Client: What surface does this 87-residue minibinder cover on its target, a nucleoside triphosphate pyrophosphatase?

The target is: MSILQKLVLASGSPRRIELLQQAGIEPDRVLPAGVDETPLRAEHPRSLAKRLLSGRSHRVYSGICLVTPSGKLRQRLVETRVRFKRLPRAEIDAYVASGEWRGKAGGYAVQGLAGAFVVKLVGSYTNVVGLPLYETVALLAGEGFKVHANWQSVRP

The starting binder is: NKDEYAGILLLADMGIFTVEKDDEGDNEDIIEKYDDPKELEKEVKKILKENKGKPRLEAFKKIDDFSRKLFKKFEKNIKKEYKRRRQ

Computed backbone of the complex, before any changes:
């Protein structure tokens, strides 16, 4: 029995680290990801935000992969459907003016102001935030990682 | 030293992307078509074999690099499929 499994997270994303920490999972090591230091240009994510907020449905896809020291492999591709309400131009303009879209490759923060626009979400909310926690915890638990043992310290 | 990384699990963050879509159709069949874990599994075994006797973390970095490339391929396929369906 190995109850002292160490976790290496291959991601440079602070958001994904924060999501794991939200579930009580602290990586023992974070590997530098392949660098995607492409500066976020206000035009691209801003333009994406406007298009998504125009009431169109969109889908968020994440990929996660778990590899054990013995070479066992588990992979999950996670799709989440998101629908915004039909937003008046004034509300779209207000969201853009808020600046919340800055630094968001997906053009909005579902956990922030844009959450008030979501009429329907089918799938993983945390996937839309940045990392699908259910699937991640399920992969870890499936390999004997004691994820829930840390939840005793969680307080309301 | 001995087993510095023994018992370590690697969780690869393969990536995330968004696809604009104007309908609510079920895409499970599209995901299953392009979600082929055998390609990743084959490469993982190859990388682990080729890196036998080397630090485990070097192998994990190579696995991460490949998984991200595979996910980029998946992104391309999904986006192409949606463009075809919007026509």
């Amino acid at each position: 029995m190995s109850i002292l499994q160490k976790l290496v997270l291959a991601s440079g994303s602070p958001r994904r680290i924060e999501l794991l920490q939200q579930a009580g999972i602290e990586p023992d090591r974070v590997l530098p990801a392949g660098v995607d230091e492409t500066p976020l240009r206000a035009e691209h994510p801003r333009s994406l935000a406007k298009r998504l907020l125009s009431g169109r449905s969109h889908r968020v896809y994440s990929g996660i992969c778990l590899v054990t020291p013995s070479g066992k492999l588990r992979q999950r591709l996670v799709e989440t459907r998101v629908r915004f309400k039909r937003l008046p131009r004034a509300e779209i303009d207000a969201y853009v003016a808020s600046g919340e879209w800055r630094g968001k490759a997906g053009g909005y923060a579902v956990q922030g102001l844009a959450g008030a626009f979501v009429v329907k979400l089918v799938g993983s909310y945390t996937n839309v935030v940045g990392l699908p926690l259910y699937e991640t915890v399920a992969l870890l638990a499936g390999e004997g990682f004691k994820v829930h043992a840390n939840w005793q310290s969680v307080r309301p | 030293n001995k087993d510095e990384y023994a018992g370590i699990l690697l969780l690869a963050d393969m990536g995330i992307f968004t696809v604009e879509k104007d309908d609510e159709g079920d895409n499970e069949d599209i995901i299953e078509k392009y979600d082929d874990p055998k390609e990743l599994e084959k490469e993982v075994k190859k990388i682990l074999k080729e890196n036998k006797g080397k630090p485990r973390l070097e192998a994990f970095k190579k696995i991460d690099d490949f998984s991200r490339k595979l996910f980029k391929k998946f992104e391309k396929n999904i986006k192409k499929e949606y463009k075809r369906r919007r026509q």

Consultant: Mostly strands. One long binder strand pairs its backbone with two target stretches, K6 to A10 and S57 to V67, while the binder's helices cover target side chains such as Y61, L73 and L77. All structures and binding effects here are computed, not measured.

Client: What happens to binding when the binder carries I16Q?

Consultant: It is predicted to improve. Binder I16, in the strand, lies against target V60 and G130. Glutamine keeps the V60 contact and adds hydrogen bonds to target S62 and the N127 backbone, probably satisfying polar groups that isoleucine cannot. This variant becomes the best design so far.

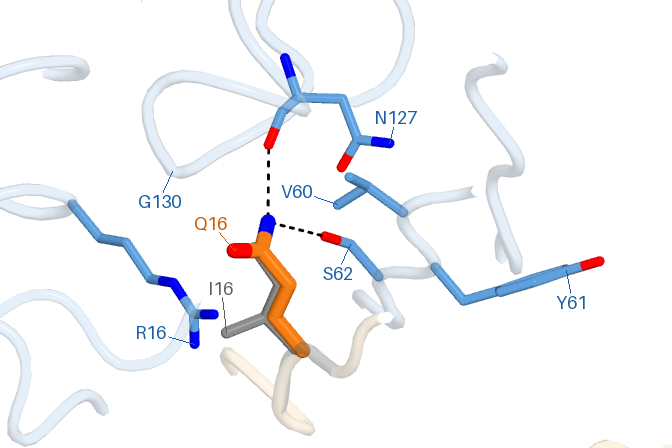
I16Q beside target V60, S62, N127 and G130, with the old side chain gray, the new one orange and target residues blue. Throughout, dashed lines are the polar contacts of just the one model drawn; the text counts only contacts that most of the models share.

Client: Does adding G15D+V19I+K21S improve binding, or is it a liability?

Consultant: It's a predicted liability, so the edits are dropped. All three positions keep their backbone hydrogen bonds, and I19 still touches target Y61, but S21 loses the contact with target R59. Aspartate may also be hard to accommodate where the strand has glycine, though no edit can be blamed individually.

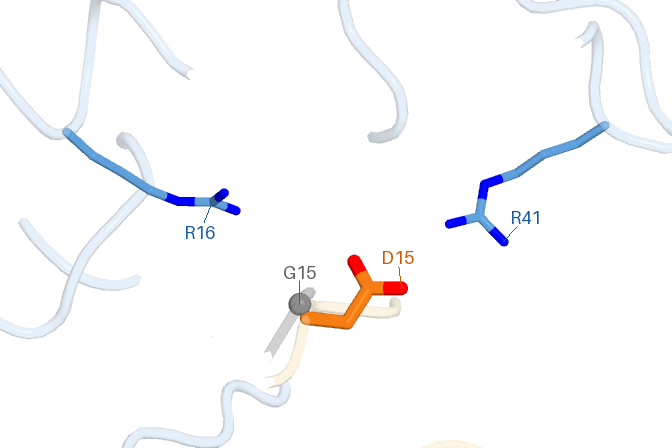
G15D with target R16 and R41.

Client: Will the target be bound less tightly after K21T?

Consultant: No, about equally tightly in the prediction. In the loop after the strand, threonine keeps the backbone bond to target S57 and still touches R59. It removes a positive charge near that arginine, but any relief may be offset by lost packing elsewhere, including binder V19 against target Y61. The best design so far still carries only I16Q.

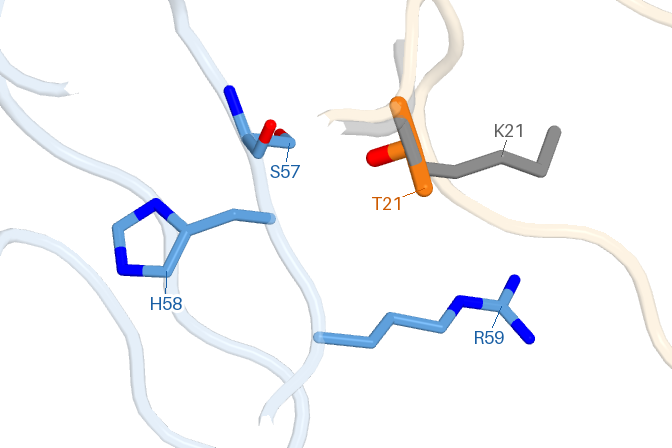
K21T with target S57, H58 and R59.

Client: If the binder carried E20D, would its binding get stronger?

Consultant: No, modelled binding stays about the same, and E20 remains. At the strand's end, it forms a salt bridge with target R51 and rests against R51 and L52. The shorter aspartate keeps only the salt bridge, suggesting that the packing adds little.

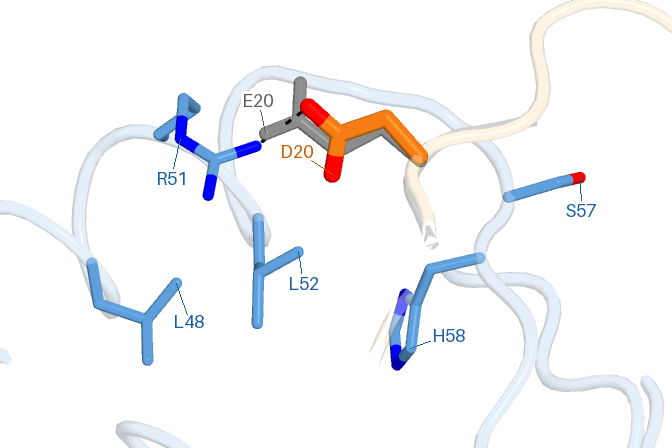
E20D with target R51, L52 and H58.

Client: What is the expected binding outcome of D65K?

Consultant: Probably unchanged binding. Neither residue makes a lasting target contact from this spot in the binder's third helix, which may be why reversing the charge matters so little. The edit is not kept.

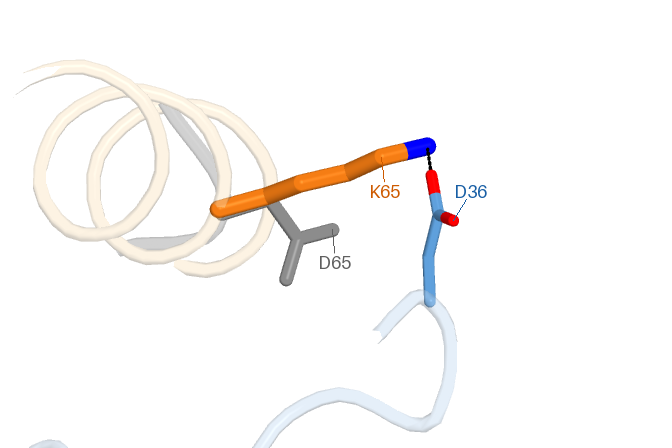
D65K with target D36.

Client: How would you rate I31K as a modification?

Consultant: Neutral, by prediction, so it is left out. In the binder's first helix, I31 touches target Y61, L77, V78 and E79, whereas lysine touches only E79. New backbone hydrogen bonds from binder E24 and G25 to target arginines may compensate for the lost nonpolar contact.

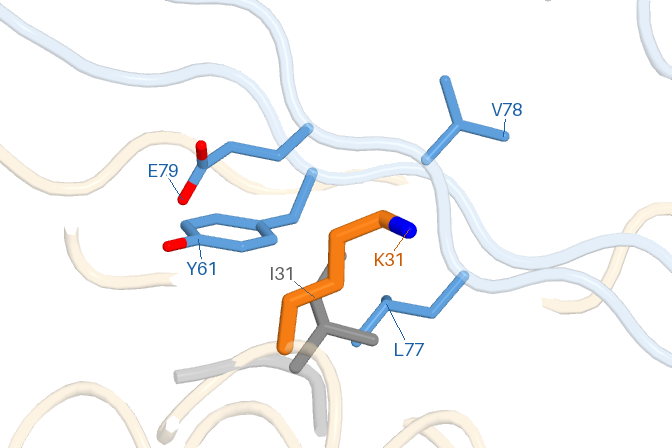
I31K with target Y61, L77, V78 and E79.

Client: What happens to binding with A12V+K21T+D35Y?

Consultant: Predicted binding improves. In the strand, V12 keeps alanine's backbone pairing and adds packing against target A10 and C65. Loop residue T21 lies against target S57, H58 and R59. In another loop, Y35 retains the hydrogen bond to target Q75 and the contact with L77, and now also leans on Q75.

Closer packing plausibly explains the gain. K21T is neutral alone, which points toward the other edits or the combination, but neither is isolated. All three join I16Q in the best design so far.

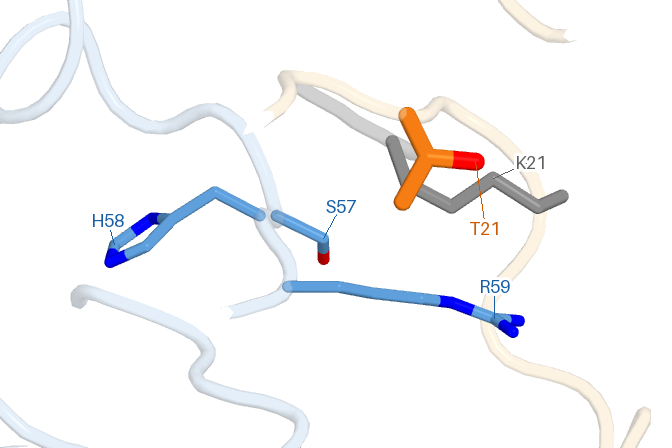
K21T, one of this variant's three edits, with target S57, H58 and R59.

Client: Does D13Y+L57V+F74L improve on that, or is it a liability?

Consultant: Neither; it's computed to be neutral and is not kept. Strand residue D13 has a hydrogen bond to target S11 and a salt bridge with R16. Tyrosine trades these for packing against target R16, S62, G130 and L131 and a bond to the G130 backbone. In the third helix, the smaller V57 and L74 only graze target L31 and L77. Gains and losses may cancel.

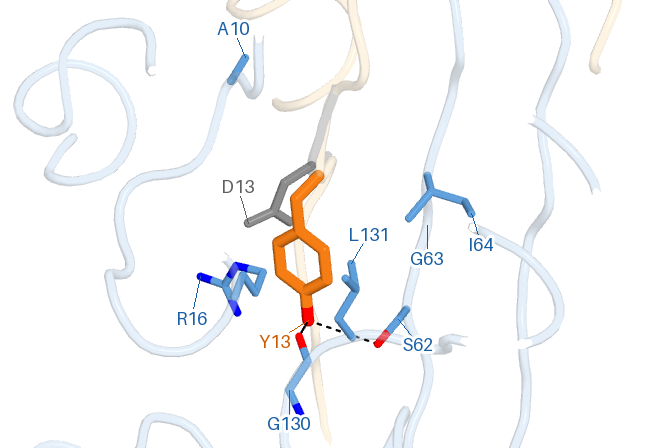
D13Y with target R16, S62, G130 and L131.

Client: Will the target be bound less tightly after L11Y?

Consultant: No, it is expected to be held equally tightly. Strand residue L11 sits among target L9, L66 and T136. Tyrosine keeps those neighbours, reaches target L20 and I64, and hydrogen-bonds to T136. There seems to be room for a ring, but the contacts don't explain why it brings no gain. L11 stays.

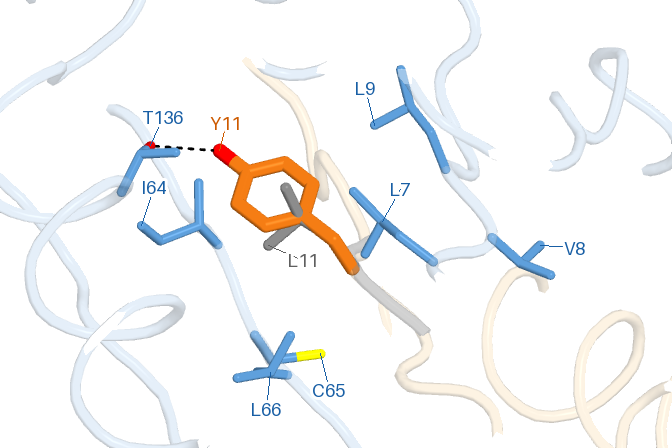
L11Y with target L9, I64, L66 and T136.

Client: If the binder carried R68E, would it bind more strongly?

Consultant: No, predicted binding stays about level. From the third helix, R68 only brushes target A33 and G34, and glutamate only brushes V35. The position seems too peripheral for its charge to matter, and the edit is dropped.

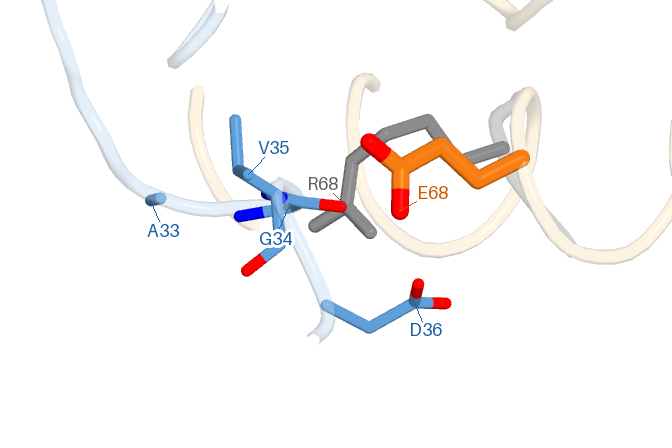
R68E with target A33, G34 and V35.

Client: What is the expected outcome of Q16N+V19D+R68Y?

Consultant: Greatly diminished binding is predicted, and none is kept. The shorter N16 loses glutamine's hydrogen bonds to target S62 and N127 and its contact with V60, touching target R16 instead. In the strand, D19 gains a salt bridge with target R51 but gives up valine's packing against Y61. Binder Y68 hardly reaches the target. The two strand edits are the likelier causes, though their effects can't be separated.

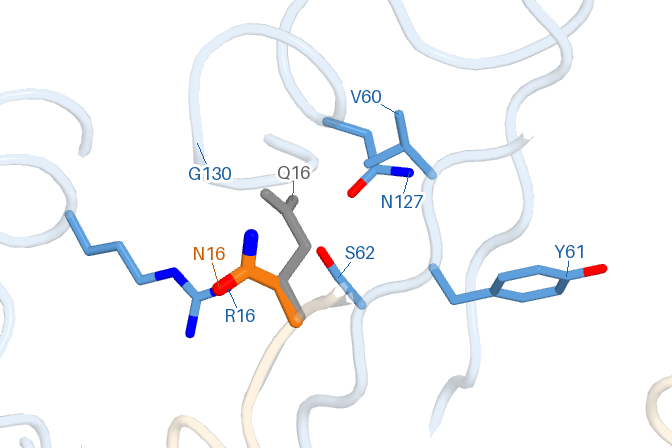
Q16N with target R16, V60, S62 and N127.

Client: How do you rate L9M+N27Q+L40W?

Consultant: Most likely neutral, the prediction says. At the strand's start, M9 keeps its backbone pairing and picks up target Q5, L7 and E143 while leaving P69. In the second helix, W40 adds target V67 and R74 to leucine's contacts with C65, L73 and Q75. Loop residue 27 loses a faint contact with target R59. Extra bulk seems to offer little where leucine already fits, so the edits are set aside.

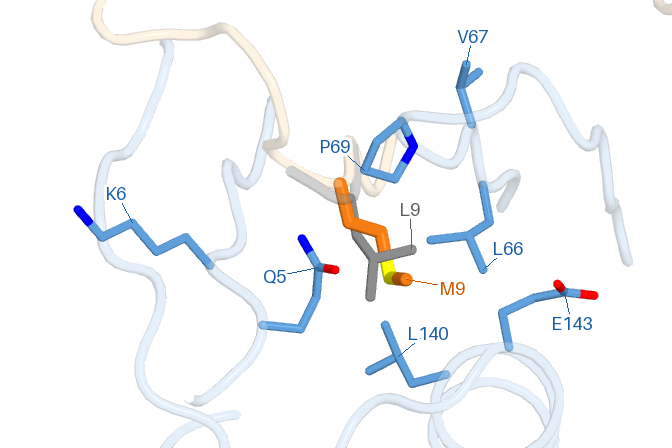
L9M with target Q5, L66, P69 and E143.

Client: What happens when the binder carries I8Y+D13E+E41K?

Consultant: Binding is expected to stay level. Just before the strand, Y8 settles against target K6, L7 and V8, where isoleucine makes only glancing contacts. E13 preserves aspartate's bonds to target S11 and R16, as suits another carboxylate. In the second helix, K41 loosens the contact with target L73. These small changes may balance, and none carries forward.

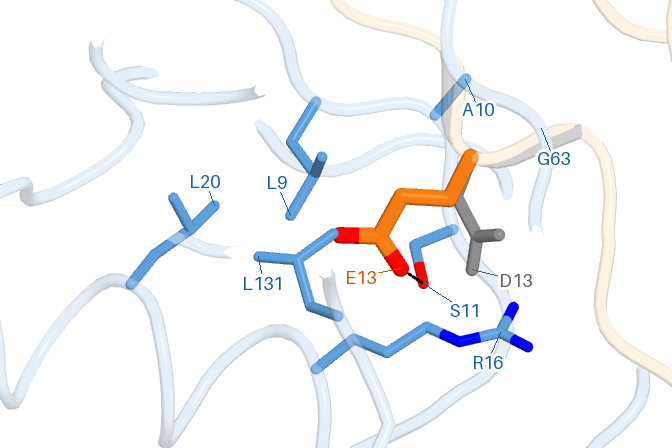
D13E with target A10, S11 and R16.

Client: Is Q16H an improvement or a liability?

Consultant: Neither; it's modelled as neutral, so Q16 stays. Histidine loses target V60 and N127, but keeps the S62 hydrogen bond, touches target R16 and bonds to the G130 backbone. Glutamine and histidine both link S62 to nearby target backbone, while isoleucine and asparagine do not, so polarity with enough reach is probably what counts.

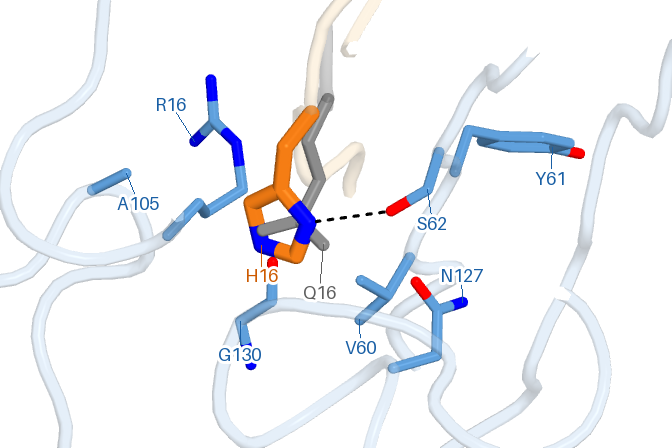
Q16H with target R16, S62, N127 and G130.

Client: Will the target be bound less tightly after L10E+E20W+I63M?

Consultant: No, about as tightly, by prediction. In the strand, E10 keeps its backbone bond to target V67 but no longer packs against it. W20 exchanges the salt bridge with target R51 for broad contact with R51, R56, H58, F84 and Y108. In the third helix, M63 touches target V67 as isoleucine does. The large ring may make up for the losses, but the best design so far is unchanged.

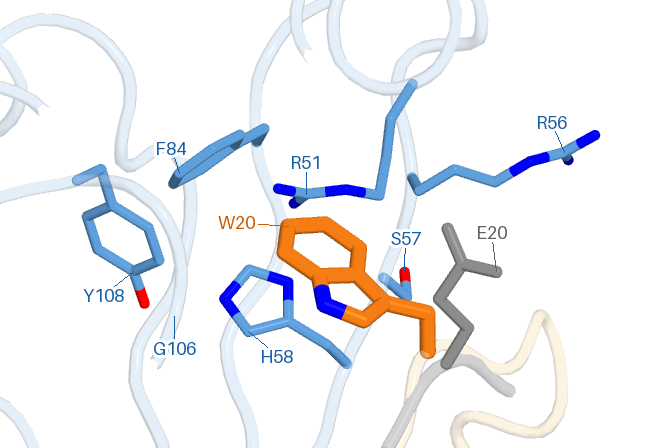
E20W with target R51, R56, H58, F84 and Y108.

Client: If the binder carried L9G, would binding get stronger?

Consultant: No, computed binding stays about the same, and the edit is not kept. Glycine loses leucine's packing against target L66, T68, P69 and F145, yet retains the backbone bonds to K6 and V8. This end of the strand may depend more on pairing than on its side chain.

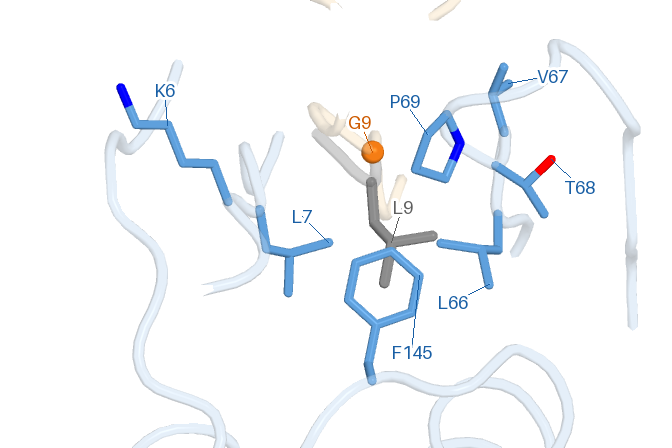
L9G with target L66, T68, P69 and F145.

Client: Which design comes out best overall?

Consultant: The one carrying A12V+I16Q+K21T+D35Y. It is predicted to bind far better than the start, with a confidently modelled interface.

Its sequence is: NKDEYAGILLLVDMGQFTVETDDEGDNEDIIEKYYDPKELEKEVKKILKENKGKPRLEAFKKIDDFSRKLFKKFEKNIKKEYKRRRQ

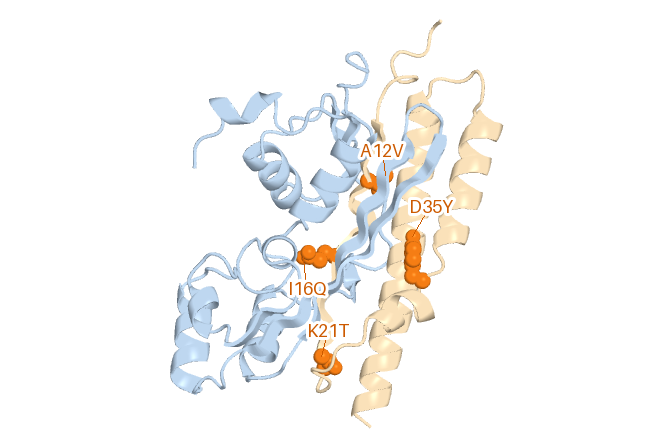
The whole final complex, with the target pale blue, the binder pale orange and the side chains changed by A12V+I16Q+K21T+D35Y as orange spheres.

Client: So what does this target want from a binder?

Consultant: The predictions favor a strand paired along binder positions 9 to 21, with a polar side chain at 16, glutamine or histidine, that reaches target S62 and nearby backbone. They favor valine at 12, threonine at 21 and tyrosine at 35 as a set. In the best design, nonpolar binder F17, V19, I31, F71 and F74 cover the patch around target Y61 and L77. Acidic D13 and E20 meet target R16 and R51, although aromatic replacements are tolerated in combined variants.

Extra bulk at binder 9, 11 or 40 and charge reversals at 65 or 68 bring no predicted gain. The predictions argue against the combinations that put aspartate at 15 or 19, above all the one that also shortens residue 16 to asparagine.